# Fitting a nanobody to an IclR family regulator

The chemical problem at this site was a mixed surface. The target, an IclR family transcriptional regulator from Pseudomonadota, presented small alanines, a leucine and a tryptophan among glutamines and charged side chains, mostly on helices. A binder had to cover the nonpolar parts without stranding polar groups.

Target sequence: MDEKKSAVLGTQSASKILRLLKIVAAHHAQGIRLKELIEASRIDKSTAHRLLACLLEEGFVERVGESKVYRLGIEPLQWGFSSAGMDALSERFRPMLMRLARISNDAVFLMVRSGDHVVCLSRVEGDHTTRAYVVEVGMRRLLGASAAGIAIMAQLPESEVDAMLQRHEAEYARQRVTIAELRGQVSRARSAGYSETRNVRIDADGVGCAFALTENYWAGISIAVAKHRSTPERLKELATLLLKEVAQVQAA

Starting nanobody: QVQLQESGGGLVQAGGSLRLSCAASGSLSNVLRIGWYRQAPGKQRELVAVIIGGNTIYADSVKGRFTISRDNAKNTVYLQMDSLRPEDTAVYYCNAIILEPDVQNYWGQGTQVTVSS

This is the structural model for those sequences.
Amino acid sequence: MDEKKSAVLGTQSASKILRLLKIVAAHHAQGIRLKELIEASRIDKSTAHRLLACLLEEGFVERVGESKVYRLGIEPLQWGFSSAGMDALSERFRPMLMRLARISNDAVFLMVRSGDHVVCLSRVEGDHTTRAYVVEVGMRRLLGASAAGIAIMAQLPESEVDAMLQRHEAEYARQRVTIAELRGQVSRARSAGYSETRNVRIDADGVGCAFALTENYWAGISIAVAKHRSTPERLKELATLLLKEVAQVQAA
Amino acid sequence: QVQLQESGGGLVQAGGSLRLSCAASGSLSNVLRIGWYRQAPGKQRELVAVIIGGNTIYADSVKGRFTISRDNAKNTVYLQMDSLRPEDTAVYYCNAIILEPDVQNYWGQGTQVTVSS
């Protein structure tokens, strides 16, 4: 097969990455095996591995478990959410998010798991939302760095959680949180059915609950509460609201 | 694999009581959420009562009248329904979400509760 170079010098890798991404997108529903992906792309094996590693790192492609099957990651799905796809998911959950924000008067977040991170898909502010709540749509956080992420980990096997935490030990240490503390938070969330985050260095505490957004995606809802309003009674009240909303999502 | 079997439904007059039971055929040791939902004809299935962790959650329409409880030794969940109203008429479903090692969602076949005026 004669492969034409790009008209712009130095864009060969960009063209190849985009070709890989398009093939993965076309096979998203079933996923595509590494062997078939390389064959369809007509890119040499070593180059395809490097470019695929880049797509994986950037969240454009994800691997299904430990298999060699690949599909779109959260990043291109997030783009769809900012257009027609985002409208569909936002419409499905927006009434719940708005209800929670109205009742709590605090900021409410819909977060979706992407690998070892969560990505904010939707945010609804209450009357008491403060600038200390700096999470924006599209922002990524390590699972252990958010109430939603901890709630999601509480739904996963312990060995998977341990591996995720270990992979990012240095980054958690920079945030002044130990793996032991994170394991404790996950364990308590598993027992309680919701997560609670309290950080003396930040002006907000949080509660979170997790649910399966689709067959392939874990999601979490979290409420961020300004520190000065964050009594144990208030957090329990908010957790009860979240538990009820998540239980109603389960009814569907 | 777990199977859930509801029992205790039936016909009861308004103001009466029923106790529903949900027996699990397998271990509930890794249960994340377990409880009761109901579906009236032409309506969406809705929450009645669930146990999540150490918390009990009730729908507003049944709070104060229904009590959910669990007997771990018998792998059974109960729903005590008091002060029944005609609007409580529905098929009642047992639901369990269990970590094995992935999350598994189990539903029973349902038991009919009919409350006559």

Numbering runs sequentially along each chain, without an antibody scheme. Nothing was measured: every structure and binding outcome here is a prediction.

At the start, the binder's CDR2 loop lay against target Ser191 to Gly193 and Leu243, its framework met the helix running from Lys244 to Ala251, and CDR3 reached toward Gln155 and Trp218.

## Step 1: positions 33, 50, 53 and 54

Introducing arginine 33 to methionine, valine 50 to tyrosine, glycine 53 to proline and glycine 54 to alanine sharply decreased predicted affinity. Binder Arg33 and Gly54 had hydrogen-bonded to the target backbone at Ala210 and Ser191. The variant had no reliable pose, though replacing both glycines may have strained CDR2.

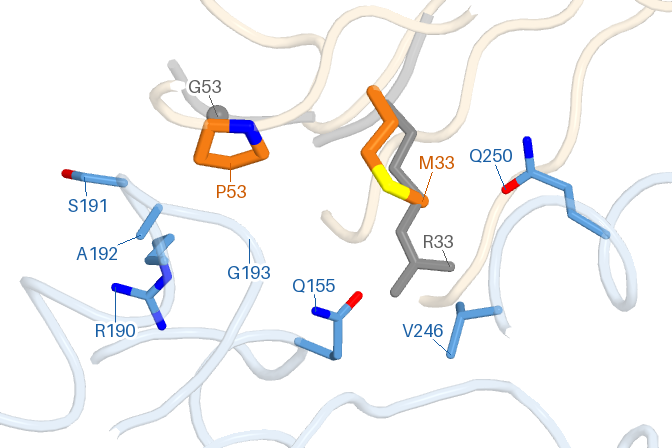
Arginine 33 to methionine and glycine 53 to proline, overlaid on the earlier pose near target Gln155, Ser191 and Gln250, with old side chains gray, new ones orange and target residues blue. Each close-up shows one of several predicted models, with close polar atoms joined by dashes; the text counts only contacts that most of the models share.

## Step 2: positions 53, 95, 97 and 99

Following glycine 53 to leucine, asparagine 95 to lysine, isoleucine 97 to tyrosine and leucine 99 to tryptophan, predicted binding was far worse than the start's. Binder Asn95 and Ile97 had engaged target Gln250, and Leu99 had rested on Leu156. No convincing complex emerged, perhaps because all four replacements were bulkier.

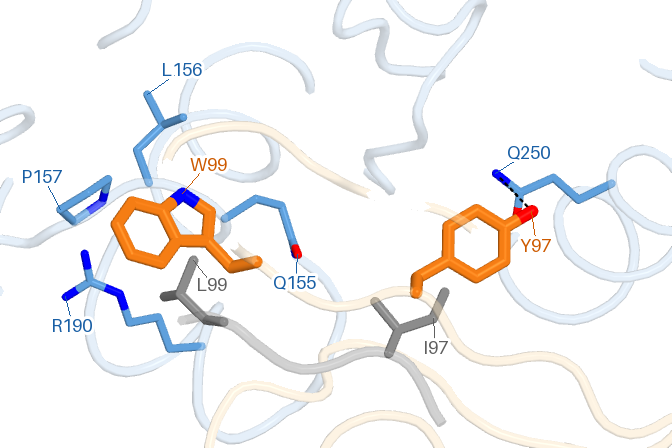
Leucine 99 to tryptophan and isoleucine 97 to tyrosine, with target Leu156 and Gln250.

## Step 3: positions 32, 50, 53 and 54

The variant with leucine 32 to methionine, valine 50 to phenylalanine, glycine 53 to proline and glycine 54 to asparagine was predicted to engage the target far less strongly. Binder Leu32 had leaned on target Gln155. The new pose was uncertain, and the shared features with step 1, an aromatic at 50 and two lost glycines, were only suspects.

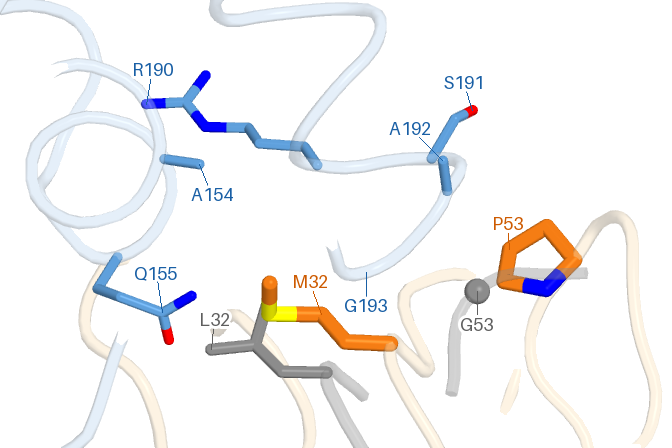
Leucine 32 to methionine and glycine 53 to proline, with target Gln155 and Arg190 to Gly193.

## Step 4: positions 33, 52, 54 and 55

Introducing arginine 33 to glycine, isoleucine 52 to leucine, glycine 54 to arginine and asparagine 55 to aspartate greatly lowered predicted affinity. Binder Ile52 and Asn55 had covered target Leu243, while Asn55 also hydrogen-bonded to Lys236 and the Ala192 backbone. Aspartate cannot donate a hydrogen bond as asparagine does, but without a dependable pose the cause stayed open.

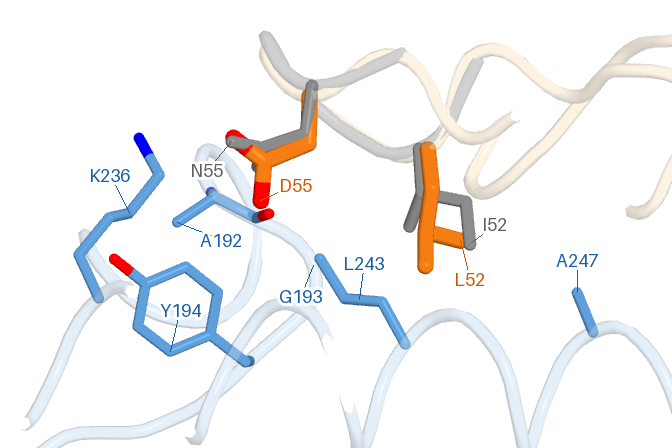
Isoleucine 52 to leucine and asparagine 55 to aspartate, overlaid on the earlier pose near target Ala192, Lys236 and Leu243.

## Step 5: position 102

Following aspartate 102 to lysine alone, the target was predicted to be bound far better, and this variant became the current lead. The CDR3 aspartate had only grazed target Pro157, and the lysine made no persistent contact, so direct contacts did not explain the gain. One plausible inference was electrostatic: a positive charge should suit the neighbourhood of target Glu215 better than a negative one.

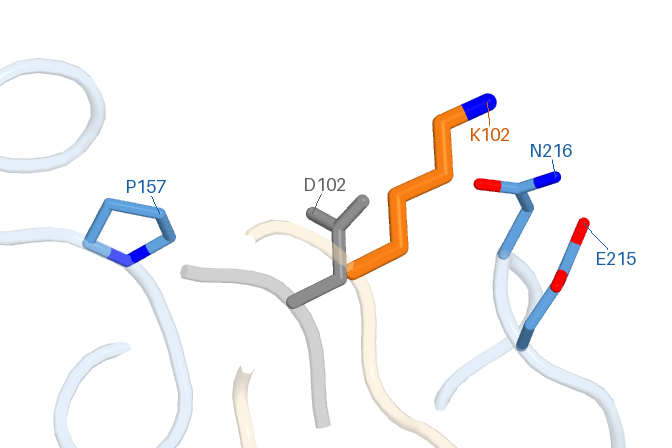
Aspartate 102 to lysine, with target Pro157, Glu215 and Asn216.

## Step 6: positions 33, 97 and 99

The variant with arginine 33 to glutamine, isoleucine 97 to leucine and leucine 99 to asparagine engaged the target more strongly in the model, and all three substitutions were kept. Binder Asn99 traded nonpolar contact with target Leu156 and Pro157 for a hydrogen bond to the Gln155 backbone. Leu97 sat more firmly on target Gln250, and binder Val103 gained contact with Ala212.

These CDR3 gains apparently outweighed the loss of binder Arg33's bond to target Ala210, Gly54's bond to Ser191 and Ile52's contact with Gly193. No single substitution could be credited.

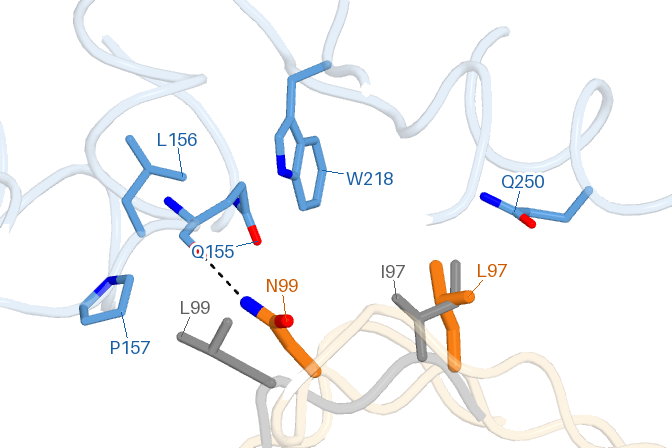
Leucine 99 to asparagine and isoleucine 97 to leucine, with target Gln155, Leu156 and Gln250.

## Step 7: positions 52, 53, 58 and 99

Introducing isoleucine 52 to glycine, glycine 53 to phenylalanine, tyrosine 58 to aspartate and asparagine 99 to glutamine cut predicted affinity far below the current lead's. Binder Phe53 settled on target Ala192 and Gly193, but positions 52 and 55 both let go of Leu243. The backbone hydrogen bonds from binder positions 55 and 99 also vanished. New CDR3 contacts with target Gln155 and Pro157 seemingly could not compensate.

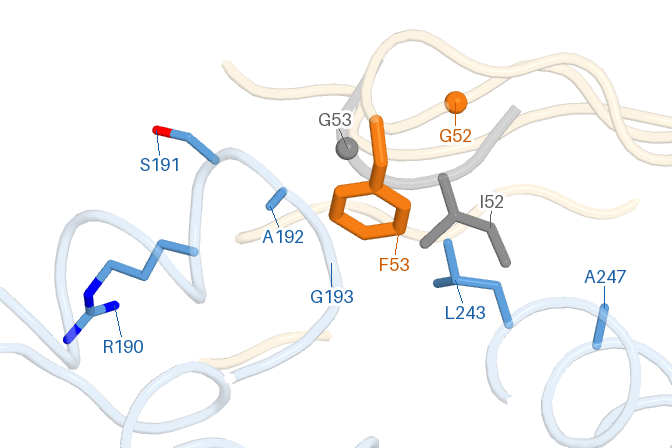
Glycine 53 to phenylalanine and isoleucine 52 to glycine, with target Ala192, Gly193 and Leu243.

## Step 8: positions 50, 53 and 97

Following valine 50 to leucine, glycine 53 to serine and leucine 97 to serine, modelled binding was much worse. Binder Ser53 gained a hydrogen bond to the target's Arg190 backbone, and Leu50 and Gln33 closed on Ala247. However, Ser97 only brushed Gln250, while binder Leu47 and Arg45 lost their contacts with Ala247 and Ala251, suggesting a poorer seat on the helix.

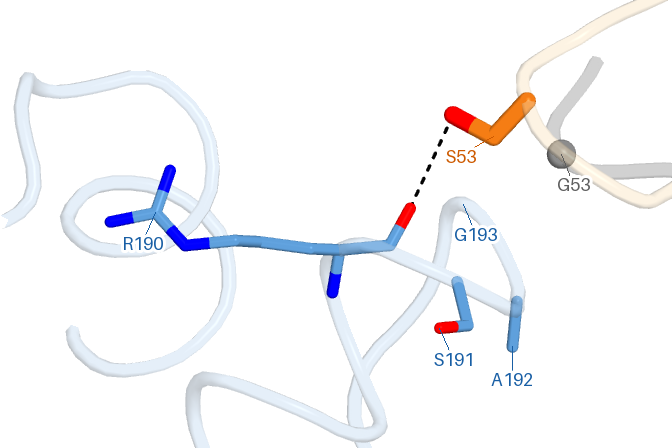
Glycine 53 to serine, with target Arg190 to Gly193.

## Step 9: positions 30, 32, 53 and 56

The variant with asparagine 30 to glycine, leucine 32 to isoleucine, glycine 53 to alanine and threonine 56 to leucine was predicted to engage the target more strongly, and became the current lead. Binder positions 30 and 56 stayed clear of the target, while 32 and 53 touched it only lightly. Elsewhere, binder Asn105 gained a hydrogen bond to the target's Gln250 backbone and Arg45 lost one to Ala251. The contacts offered little explanation; a change in loop shape was possible.

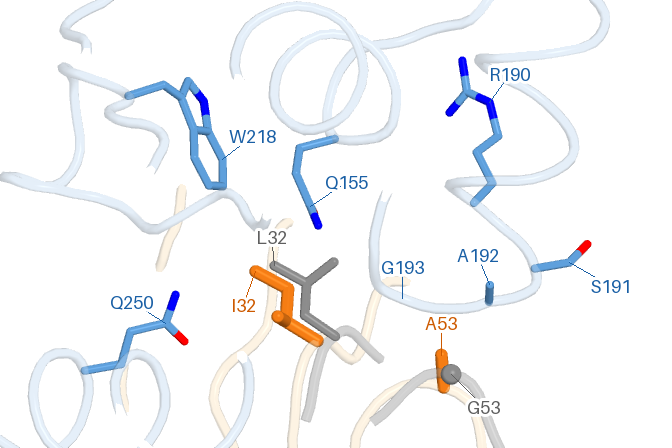
Glycine 53 to alanine and leucine 32 to isoleucine, with target Gln155, Arg190 to Gly193 and Trp218.

## Step 10: positions 52, 57, 58 and 103

Introducing isoleucine 52 to proline, isoleucine 57 to threonine, tyrosine 58 to alanine and valine 103 to leucine caused a large drop in predicted affinity. Both binder isoleucines had covered target Leu243, and Val103 had nestled against Ala212, Glu215 and Trp218. Disturbing two nonpolar contacts together may explain why no trustworthy pose remained.

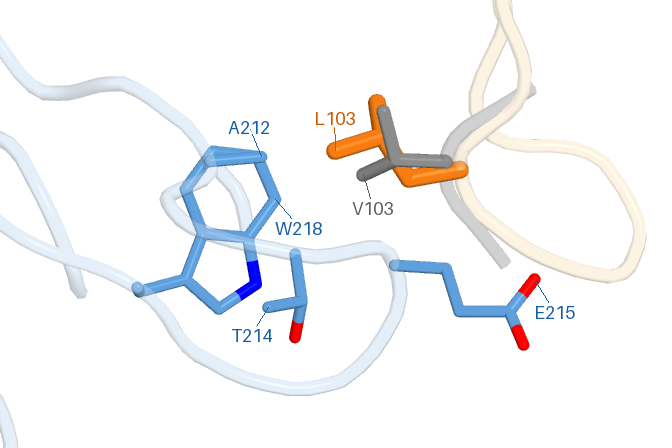
Valine 103 to leucine, overlaid on the earlier pose near target Ala212, Glu215 and Trp218.

## Step 11: position 103

Following valine 103 to asparagine alone, predicted binding was worse than the current lead's. Binder Asn103 retained valine's neighbours and added hydrogen bonds to the target backbone at Thr214 and Glu215. Those bonds may not have repaid the cost of stripping water from an amide beside target Ala212 and Trp218.

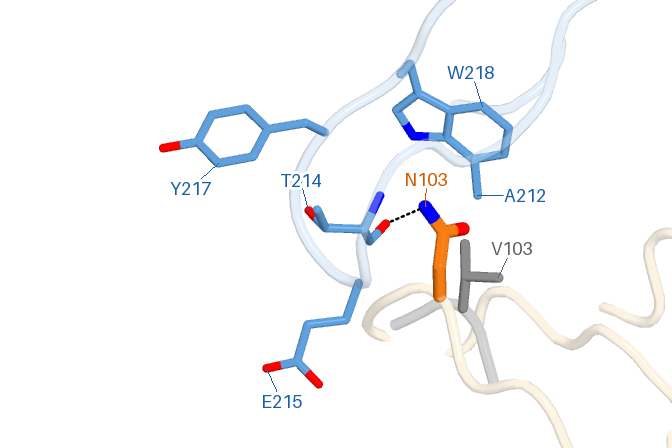
Valine 103 to asparagine, with target Ala212, Thr214, Glu215 and Trp218.

## Step 12: positions 50, 97, 99 and 102

The variant with valine 50 to glycine, leucine 97 to serine, asparagine 99 to serine and lysine 102 to arginine engaged the target far less strongly in the prediction. Binder position 102 stayed positive, but the side chains that had covered target Gln250 and bonded to Gln155 were shortened. The complex could not be placed reliably, so their role remained a guess.

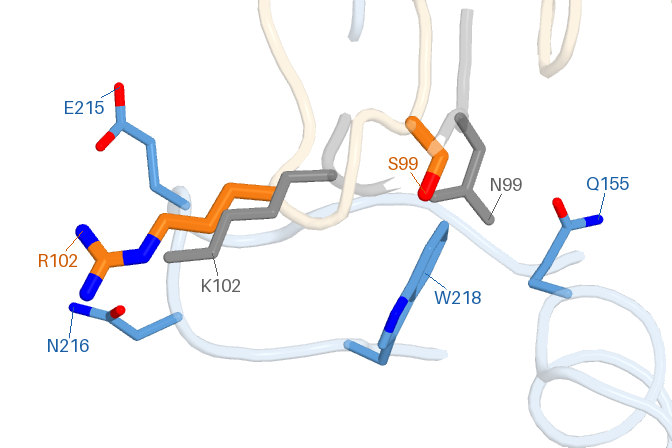
Lysine 102 to arginine and asparagine 99 to serine, with target Gln155, Glu215 and Asn216.

## Step 13: positions 32, 33, 97 and 103

Introducing isoleucine 32 to arginine, glutamine 33 to serine, leucine 97 to phenylalanine and valine 103 to threonine decreased predicted affinity. Binder Arg32 bonded to the target's Ala210 backbone, Phe97 reached Trp218, and Lys102 formed a salt bridge with Glu215. Yet Thr103 only skimmed the patch that valine had filled. As in step 11, polarity there may have been costly, though this step did not isolate it.

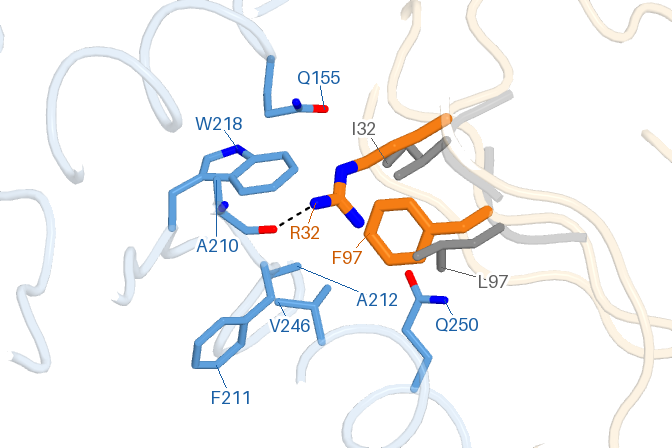
Isoleucine 32 to arginine and leucine 97 to phenylalanine, with target Ala210, Trp218 and Gln250.

## Step 14: positions 32, 33 and 55

Following isoleucine 32 to serine, glutamine 33 to threonine and asparagine 55 to leucine, computed binding was far worse. Binder Leu55 moved onto target Tyr194, giving up asparagine's bond to Ala192 and its contact with Leu243. Binder Leu97 and Asn105 also released target Gln250, so the damage appeared to spread beyond the substituted positions.

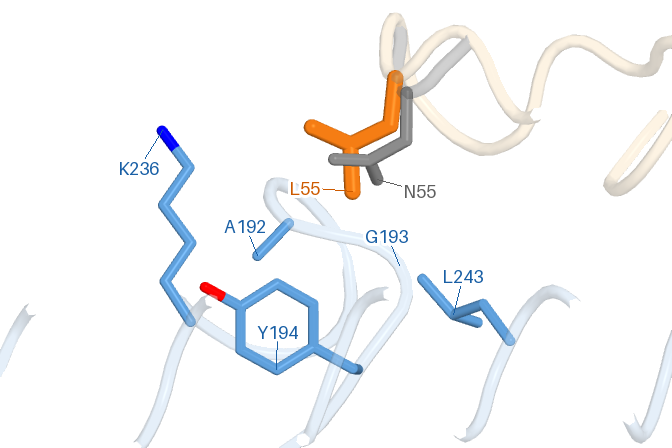
Asparagine 55 to leucine, with target Ala192, Tyr194 and Leu243.

## Step 15: position 50

The valine 50 to lysine variant was predicted to engage the target much less strongly. The binder's valine had just grazed target Ala247, whereas lysine pressed against it. That probably confined a charge with no partner. Since earlier variants with larger residues or glycine here also lost, valine may simply have had the right size and polarity.

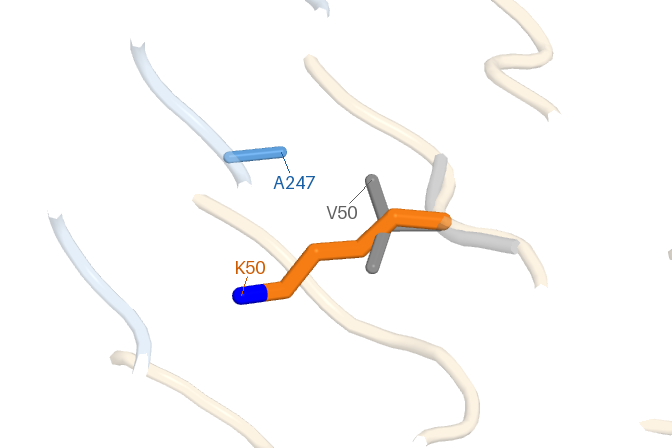
Valine 50 to lysine, with target Ala247.

## Step 16: position 58

Introducing tyrosine 58 to leucine left predicted affinity about unchanged, and the substitution was not kept. Either binder side chain made only glancing contact with target Lys244, suggesting that the aromatic ring contributed little.

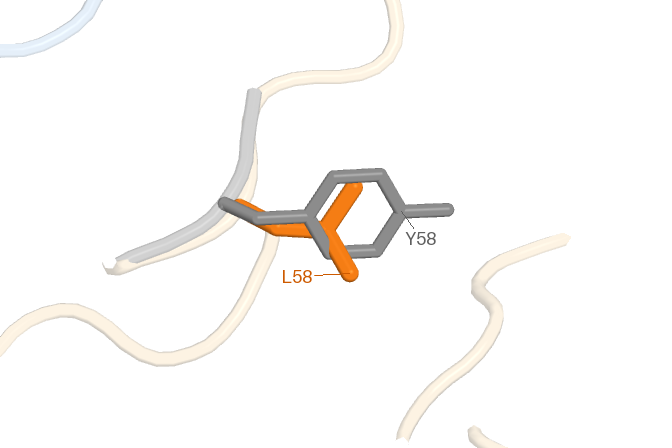
Tyrosine 58 to leucine, with no target residue close enough to be drawn.

## What the predictions favored

The best design came from step 9 and also carried the substitutions from steps 5 and 6. It was predicted to bind far better than the start, with a confidently modelled interface.

Final nanobody: QVQLQESGGGLVQAGGSLRLSCAASGSLSGVIQIGWYRQAPGKQRELVAVIIAGNLIYADSVKGRFTISRDNAKNTVYLQMDSLRPEDTAVYYCNALINEPKVQNYWGQGTQVTVSS

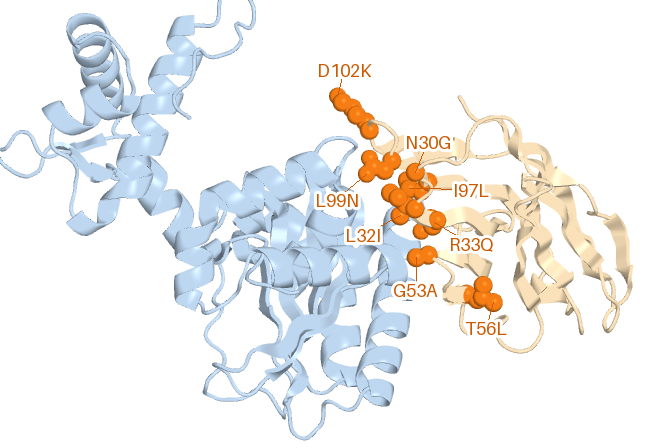
The whole final complex, with the target pale blue, the binder pale orange and side chains that differ from the start as orange spheres.

The predictions favored aliphatic side chains on the target's helix: binder Ile52 and Ile57 on Leu243, Leu47 on Ala247 and Leu97 on Gln250. Binder Tyr37 and Trp107 covered Ala251, and Asp60 paired with Lys244. Hydrogen bonds ran from binder Tyr37, Asn55, Asn99 and Asn105 to the target backbone at Ala247, Ala192, Gln155 and Gln250, respectively.

Single substitutions gave the firmest guidance for the binder: lysine over aspartate at 102, valine over asparagine at 103 and valine over lysine at 50. Grouped substitutions suggested, less certainly, keeping 53 as small as alanine, 54 as glycine and 55 as asparagine. The things to avoid were uncovering target Leu243 or Gln250, crowding CDR2, and burying polar groups against nonpolar surface, even when that added hydrogen bonds.